A loop-borne phenylalanine, with valines and prolines nearby, is the landmark of the site studied here on CheW, a chemotaxis protein from Alicyclobacillus. The binder is a helical minibinder of 84 residues. Every structure and effect described is computed, with each outcome resting on the predicted quality of the interface, and none is measured.

Target sequence: MQYILCRPAGQVYAIAMDAVKSVERVGRLTKVPNTKPFVKGLMNLRGELTPVIDLAHFLELGKTLQSAQARVVVVESADVTLGLLVEYAREVREIADADLDKEDARSRNQAVRAVANVNGEAVGILDINYILDPTHGVITSTQKGA

Starting binder: SAKEARKEALEIFMELMKEMGFDKKMKKAAKPLFDLSFSDEELLISYEEKKKMLKKWLKKLKKIMDEVEKEDEEEEEEEEEENQ

The two are predicted to dock like this:
């Protein structure tokens, strides 16, 4: 299956291409009140209002560095669309399902459904359905424990 | 329960958007913003408190969405005039 590789805060993650609607330059972001700190705002993409989050911040890895290389990876599932702000998203790779290690991946981060080795680097496979799920995406703070 | 509170809040959210004239594009964008704005703990309040809170929030969100769409229309009109 094909995956787009991205670097939220310098660590490499992968998103299955079947979840990716587009990869965009970072446009004007309009703040929305009373959202979590990782919510960057709304972006208008050719007439579509798209909420954008800082993926590194959402994953608790830090914040995305502002640069000309930054991109918004637009993901979609079940009529829900979300933009993921990342520092870099240009490489597409084929990763065989047999090369995915699914055991205990979620114990480290519930948004990661598998780990793959790509050229000697551990790559977390993001679970877009988990990120878009209203019952998990906002309440991930409970996974930190007491 | 927290699941029941979130389900109730989602129902209120959907009904309020319909009453306030959110179109299809606005509803599609508002849903993930609702999910990213309210924790289960914030939703453990009465039905009337949920409705008041969500109505206030959606009023602000509607205004922002209207402004973003208006700015896009103004840019298109200016480009057409300049190209002629």

Each variant is built on, and compared with, the template, meaning the best design so far. All swaps are in the binder.

## R6F+L33K

R6F+L33K is predicted to be strongly affinity-reducing, and the variant has no reliable modelled pose. In the template, Leu33 of the binder's second helix rests against target Val32, Leu42 and Pro51, whereas Arg6 in the first helix makes no lasting contact. A charged lysine among these nonpolar groups is the likelier cause, though the swaps are not separated.

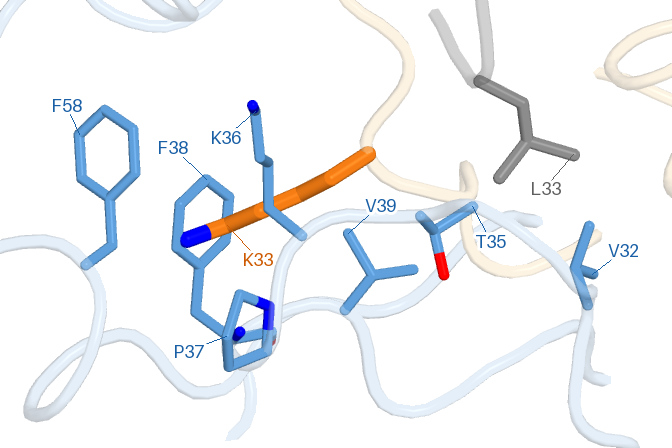
L33K laid onto the earlier design's pose near target Val32, Phe38 and Val39, with the old side chain gray, the new one orange and target residues blue. Throughout, dashed lines are the polar contacts of just the one model drawn; a bond that most other predictions lack is treated as absent in the text.

## I64N+M65F

Introduced into the third helix, I64N+M65F is a predicted setback for binding. Ile64 lies against target Thr30 and Pro33, and asparagine trades that packing for a hydrogen bond to the backbone of target Lys31. Phe65 keeps methionine's partners, target Leu42 and Leu49, but binder Leu33 and Glu69 lose contacts there. New hydrogen bonds, including one from binder Asp72 to target Asn44, apparently do not repay the lost packing.

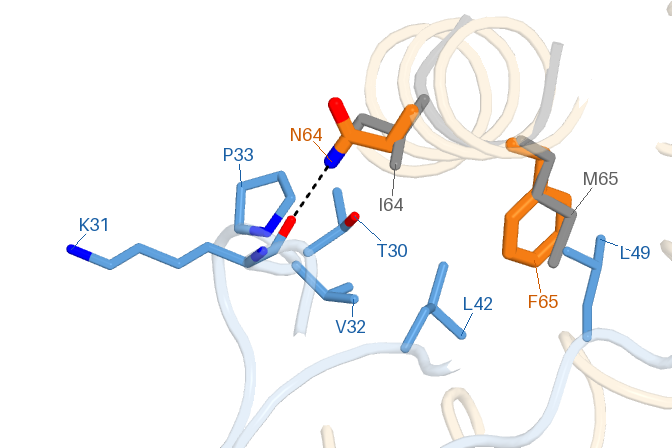
I64N+M65F with target Thr30, Lys31, Pro33, Leu42 and Leu49.

## K25P+D72G

The modelled interaction with the K25P+D72G variant is essentially unaffected, so the template stays. Proline removes the hydrogen bond from binder Lys25 to the backbone of target Gly47, while position 72 only grazes target Asn44 before and after. That bond seems dispensable in this setting.

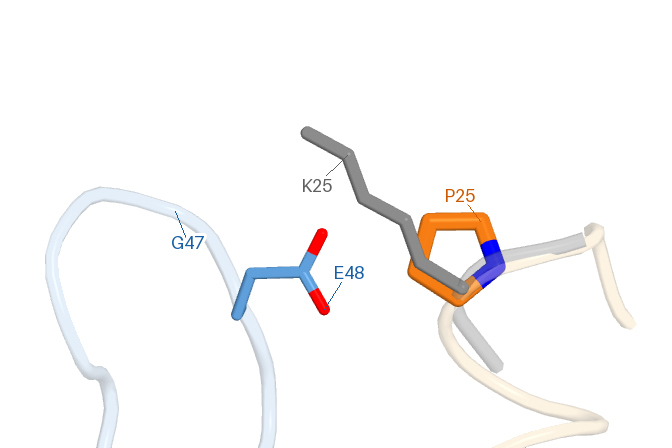
K25P beside target Gly47 and Glu48.

## L36V+I64D

For L36V+I64D, the predicted outcome is a large loss of affinity. Binder Leu36 contacts target Phe38 and Val39 and forms a backbone hydrogen bond with target Lys36; valine keeps only Val39. Asp64 leaves target Thr30 and scarcely reaches Pro33, and the salt bridge from binder Lys28 to target Glu76 also disappears. Both swaps thin the nonpolar contact, and either could be responsible.

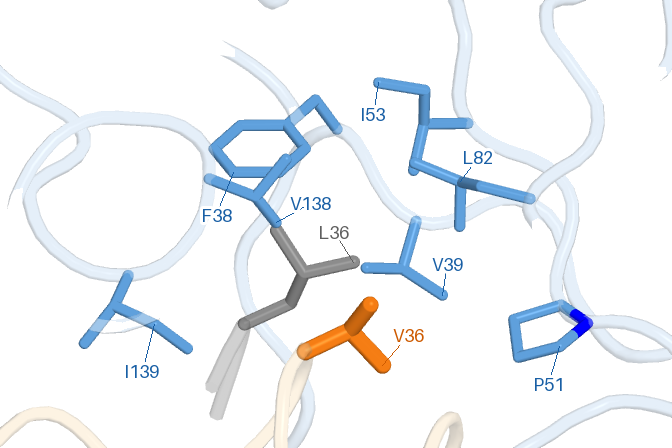
L36V among target Phe38, Val39, Ile53 and Leu82.

## L33G+M65L

The L33G+M65L variant is expected to bind far less strongly than the template. Glycine gives up the packing of Leu33, merely brushing target Pro51, and Leu65 holds target Leu49 but not Leu42. The binder shifts, gaining polar contacts with target Asn44 and Arg28 but losing the bridge to Glu76. An emptied hydrophobic patch, with flexible glycine in a helix, would explain this.

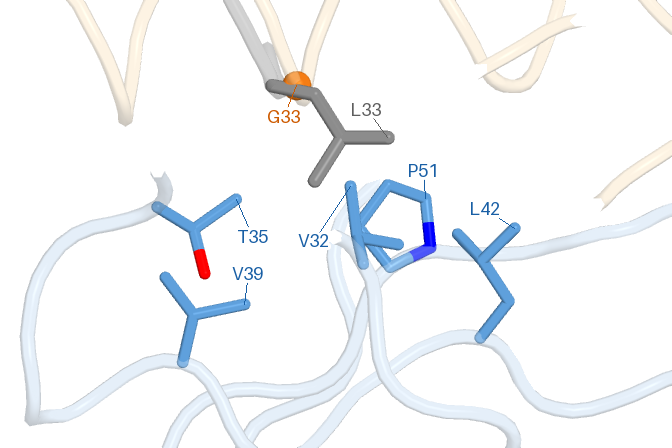
L33G facing target Val32, Leu42 and Pro51.

## R6Q+I64Y

Introducing R6Q+I64Y lowers the predicted affinity. Gln6 adds only a glancing contact with target Pro134, while Tyr64 keeps target Pro33 but loses Thr30. Asparagine, aspartate and tyrosine all forfeit this threonine contact, suggesting that compact, branched isoleucine fits best, although each has a companion swap.

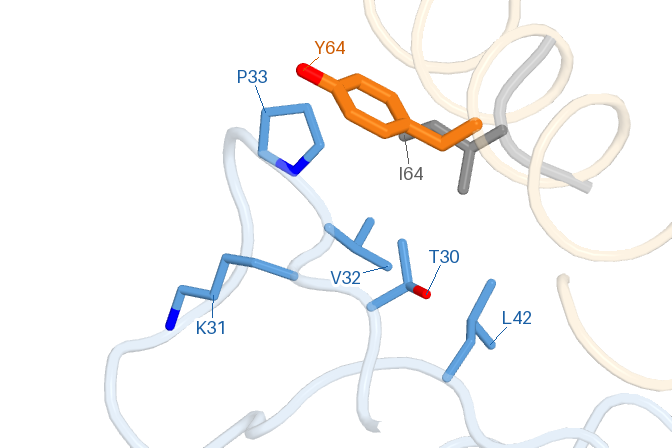
I64Y near target Thr30, Val32 and Pro33.

## K31T+S37A

K31T+S37A is affinity-neutral in the prediction and is not retained. Binder Thr31 reaches target Val80, where lysine has no steady partner. Ala37 stays against target Thr35 but lacks serine's hydrogen bond to the Asn34 backbone. Small gains and losses may cancel.

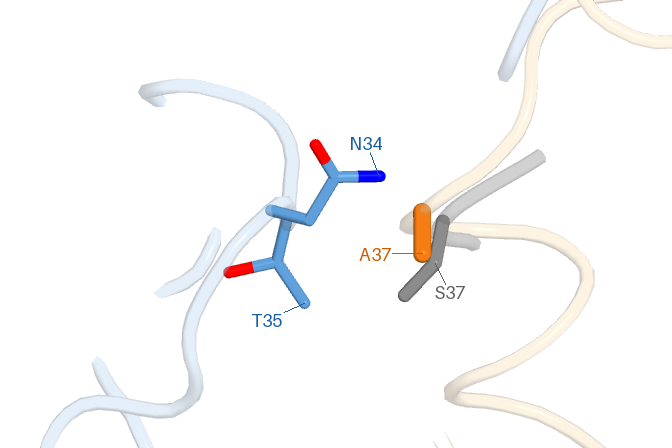
S37A beside target Asn34 and Thr35.

## L36E+L61I

L36E+L61I is a large setback for computed binding. The contacts hardly explain it: binder Glu36 keeps leucine's partners, and Ile61, like Leu61, meets target Val32. One inference is that a carboxylate is costly to shield from water beside target Phe38 and Val39, but the altered branching at position 61 may also matter.

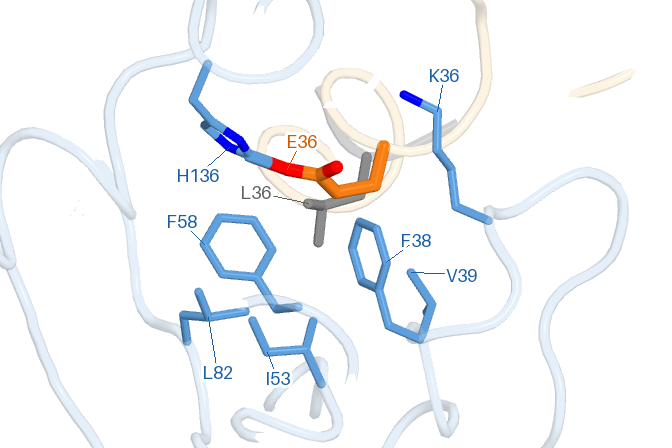
L36E among target Lys36, Phe38, Val39 and Phe58.

## R6M+L36A

The predicted interaction with the R6M+L36A variant holds roughly steady, leaving the template in place. Met6 finds no lasting partner. Ala36 loses target Val39 but keeps Phe38 and the backbone bond to Lys36, and binder Lys31 gains a salt bridge with target Asp79. Position 36 thus seems to tolerate a small side chain, so size alone is unlikely to explain the valine variant.

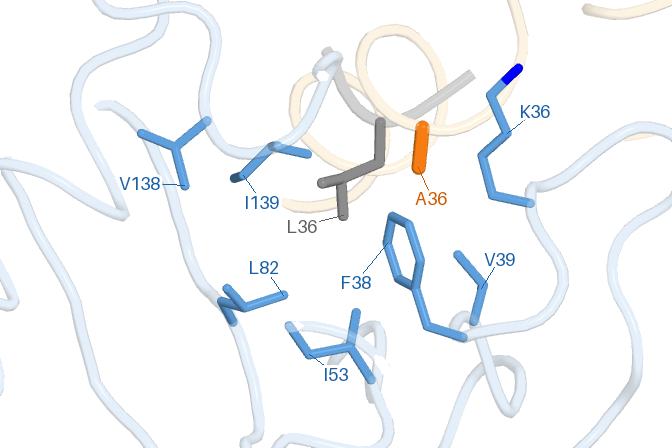
L36A with target Lys36, Phe38 and Val39.

## D35P+E71Q

For D35P+E71Q, the prediction is a gain of affinity, and this variant becomes the template. Binder Pro35 lies against target Pro134 as aspartate does, but offers a nonpolar ring in place of a charge. Gln71 exchanges a salt bridge with target Arg28 for packing against it and a hydrogen bond to Thr30. Binder Lys28 also settles onto target Glu76 and Thr81, making a backbone hydrogen bond with the latter, while binder Ala29 and Leu33 lose some packing. Either swap may drive the gain.

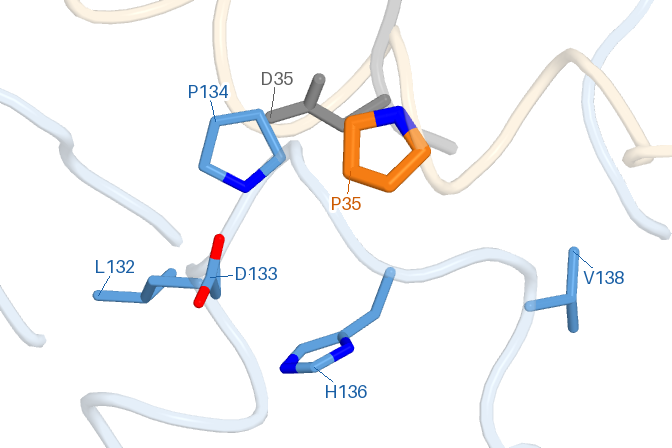
D35P near target Asp133, Pro134 and Val138.

## K31R+E75A

The K31R+E75A variant is expected to bind about as strongly as the new template and is set aside. Arginine extends the contact of binder position 31 from target Val80 to Asp79, while Ala75 abandons a salt bridge with target Arg28. The bridge may be worth little, or arginine may compensate.

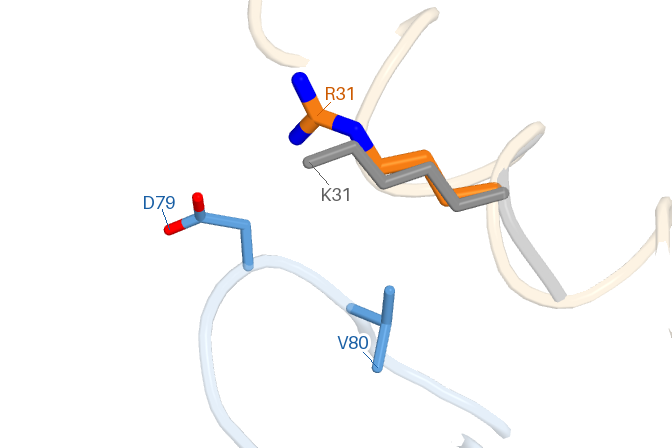
K31R against target Asp79 and Val80.

## R6S+E74Q

Introducing R6S+E74Q leaves the predicted affinity about level, and neither swap is kept. Binder Arg6 now touches target Gly137, a contact that serine loses, and position 74 has no steady partner either way. Both appear peripheral.

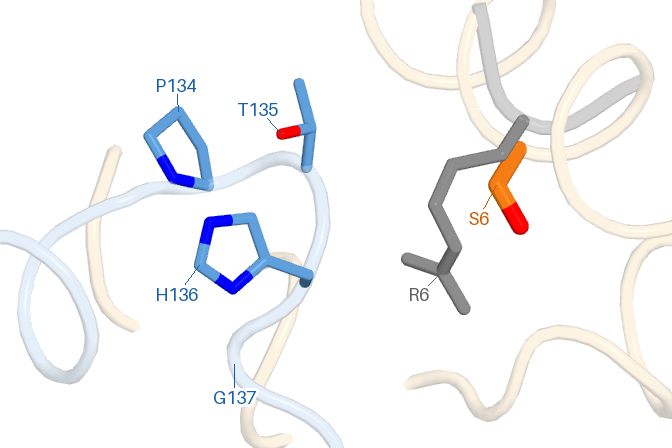
R6S near the target loop from Pro134 to Gly137.

## W57F+D72G

W57F+D72G is predicted to be affinity-enhancing and supplies the next template. Binder Trp57 hydrogen-bonds to the backbone of target Pro33 and rests on Asn34; the smaller phenylalanine instead meets Thr35. Gly72 largely withdraws from target Asn44. Meanwhile, binder Leu36 loses its backbone bond to target Lys36 but reaches Phe58 and Leu82, suggesting deeper hydrophobic seating. The earlier neutral pair containing D72G points toward W57F, without isolating it.

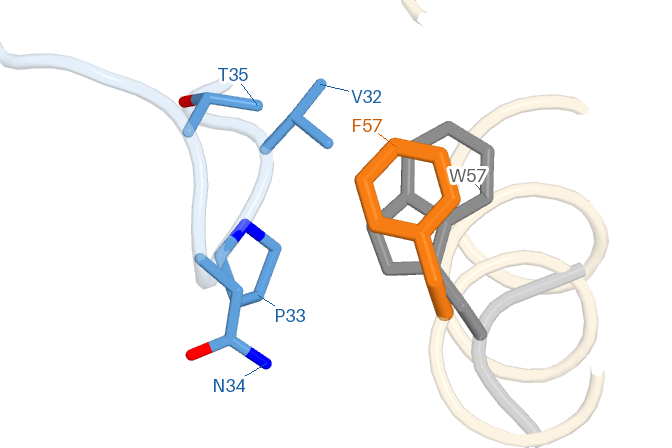
W57F beside target Pro33, Asn34 and Thr35.

## P32A+K60E

P32A+K60E is a neutral change for modelled binding and is not carried forward. Alanine loosens the contact of binder Pro32 with target Val80, while Glu60 forms a hydrogen bond with target Asn34, which lysine only skims. Binder Lys28 loses its backbone bond to target Thr81, but binder Ala29, Leu33 and Pro35 gain packing, so the changes plausibly balance.

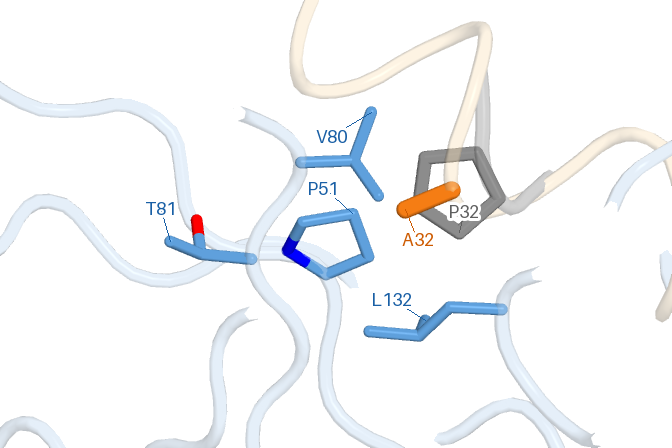
P32A near target Pro51, Val80, Thr81 and Leu132.

## K25P+S37A

The predicted interaction with the K25P+S37A variant suffers. Proline again removes the bond to target Gly47, while Ala37 rests on target Thr35, which serine now hardly touches. Each swap appeared earlier in a neutral pair, and the contacts do not explain the difference. The current pose may depend more on Lys25, or tolerate a helix-disrupting proline there less well.

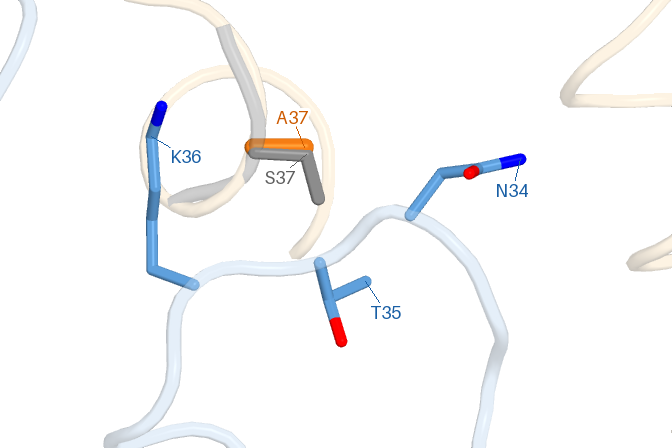
S37A with target Asn34, Thr35 and Lys36.

## P35V+D40Q

For P35V+D40Q, the predicted outcome is a loss of affinity. Binder Val35 keeps target Pro134 and adds Gly137, while loop position 40 merely skirts the target either way. Binder Arg6 trades packing on target Thr135 and His136 for a backbone-directed bond to Pro134, and binder Lys28 loses packing on target Thr81. Proline's rigid shape may matter beyond its nonpolar character, though D40Q could contribute.

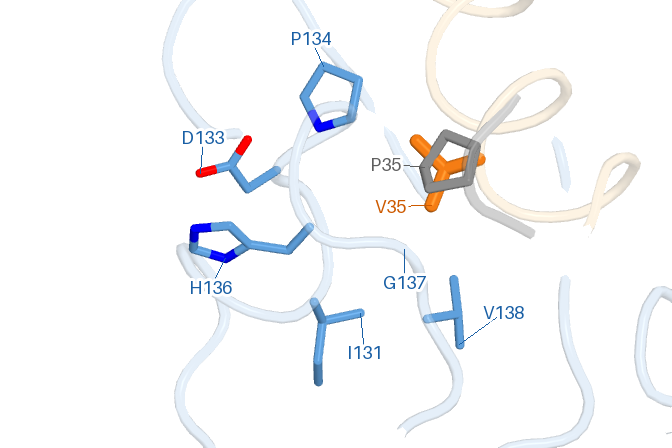
P35V near target Pro134, His136 and Gly137.

## What the target asks of a binder

The best design carries D35P+E71Q+W57F+D72G. Its interface is confidently modelled, and it is predicted to bind better than the starting binder.

Final binder: SAKEARKEALEIFMELMKEMGFDKKMKKAAKPLFPLSFSDEELLISYEEKKKMLKKFLKKLKKIMDEVEKQGEEEEEEEEEENQ

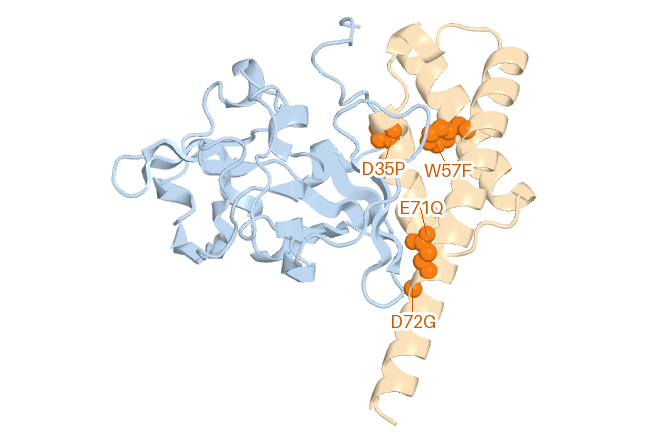
The whole final complex, with the target pale blue, the binder pale orange and side chains that differ from the start as orange spheres.

The predictions favor a nonpolar center built from the binder's second and third helices: Leu33 against target Pro51, Leu36 among target Phe38, Phe58, Leu82 and Val138, Leu61 on target Val32, Ile64 on target Thr30 and Pro33, and Met65 across target Leu42 and Leu49. Around it, they favor binder Pro35 against target Pro134, Phe57 against target Thr35, and a neutral, polar Gln71 beside target Arg28. Binder Lys28 and Lys31 complement target Glu76 and Asp79, although positions 31, 32, 6, 60, 74 and 75 all accept substitutes.

Because the swaps come in pairs, these preferences remain inferences. The predictions argue against charge at binder positions 33, 36 and 64, glycine at 33, polar or aromatic replacements for Ile64, and combining K25P with S37A. Above all, they favor preserving well-fitted hydrophobic packing over exchanging it for extra hydrogen bonds or salt bridges.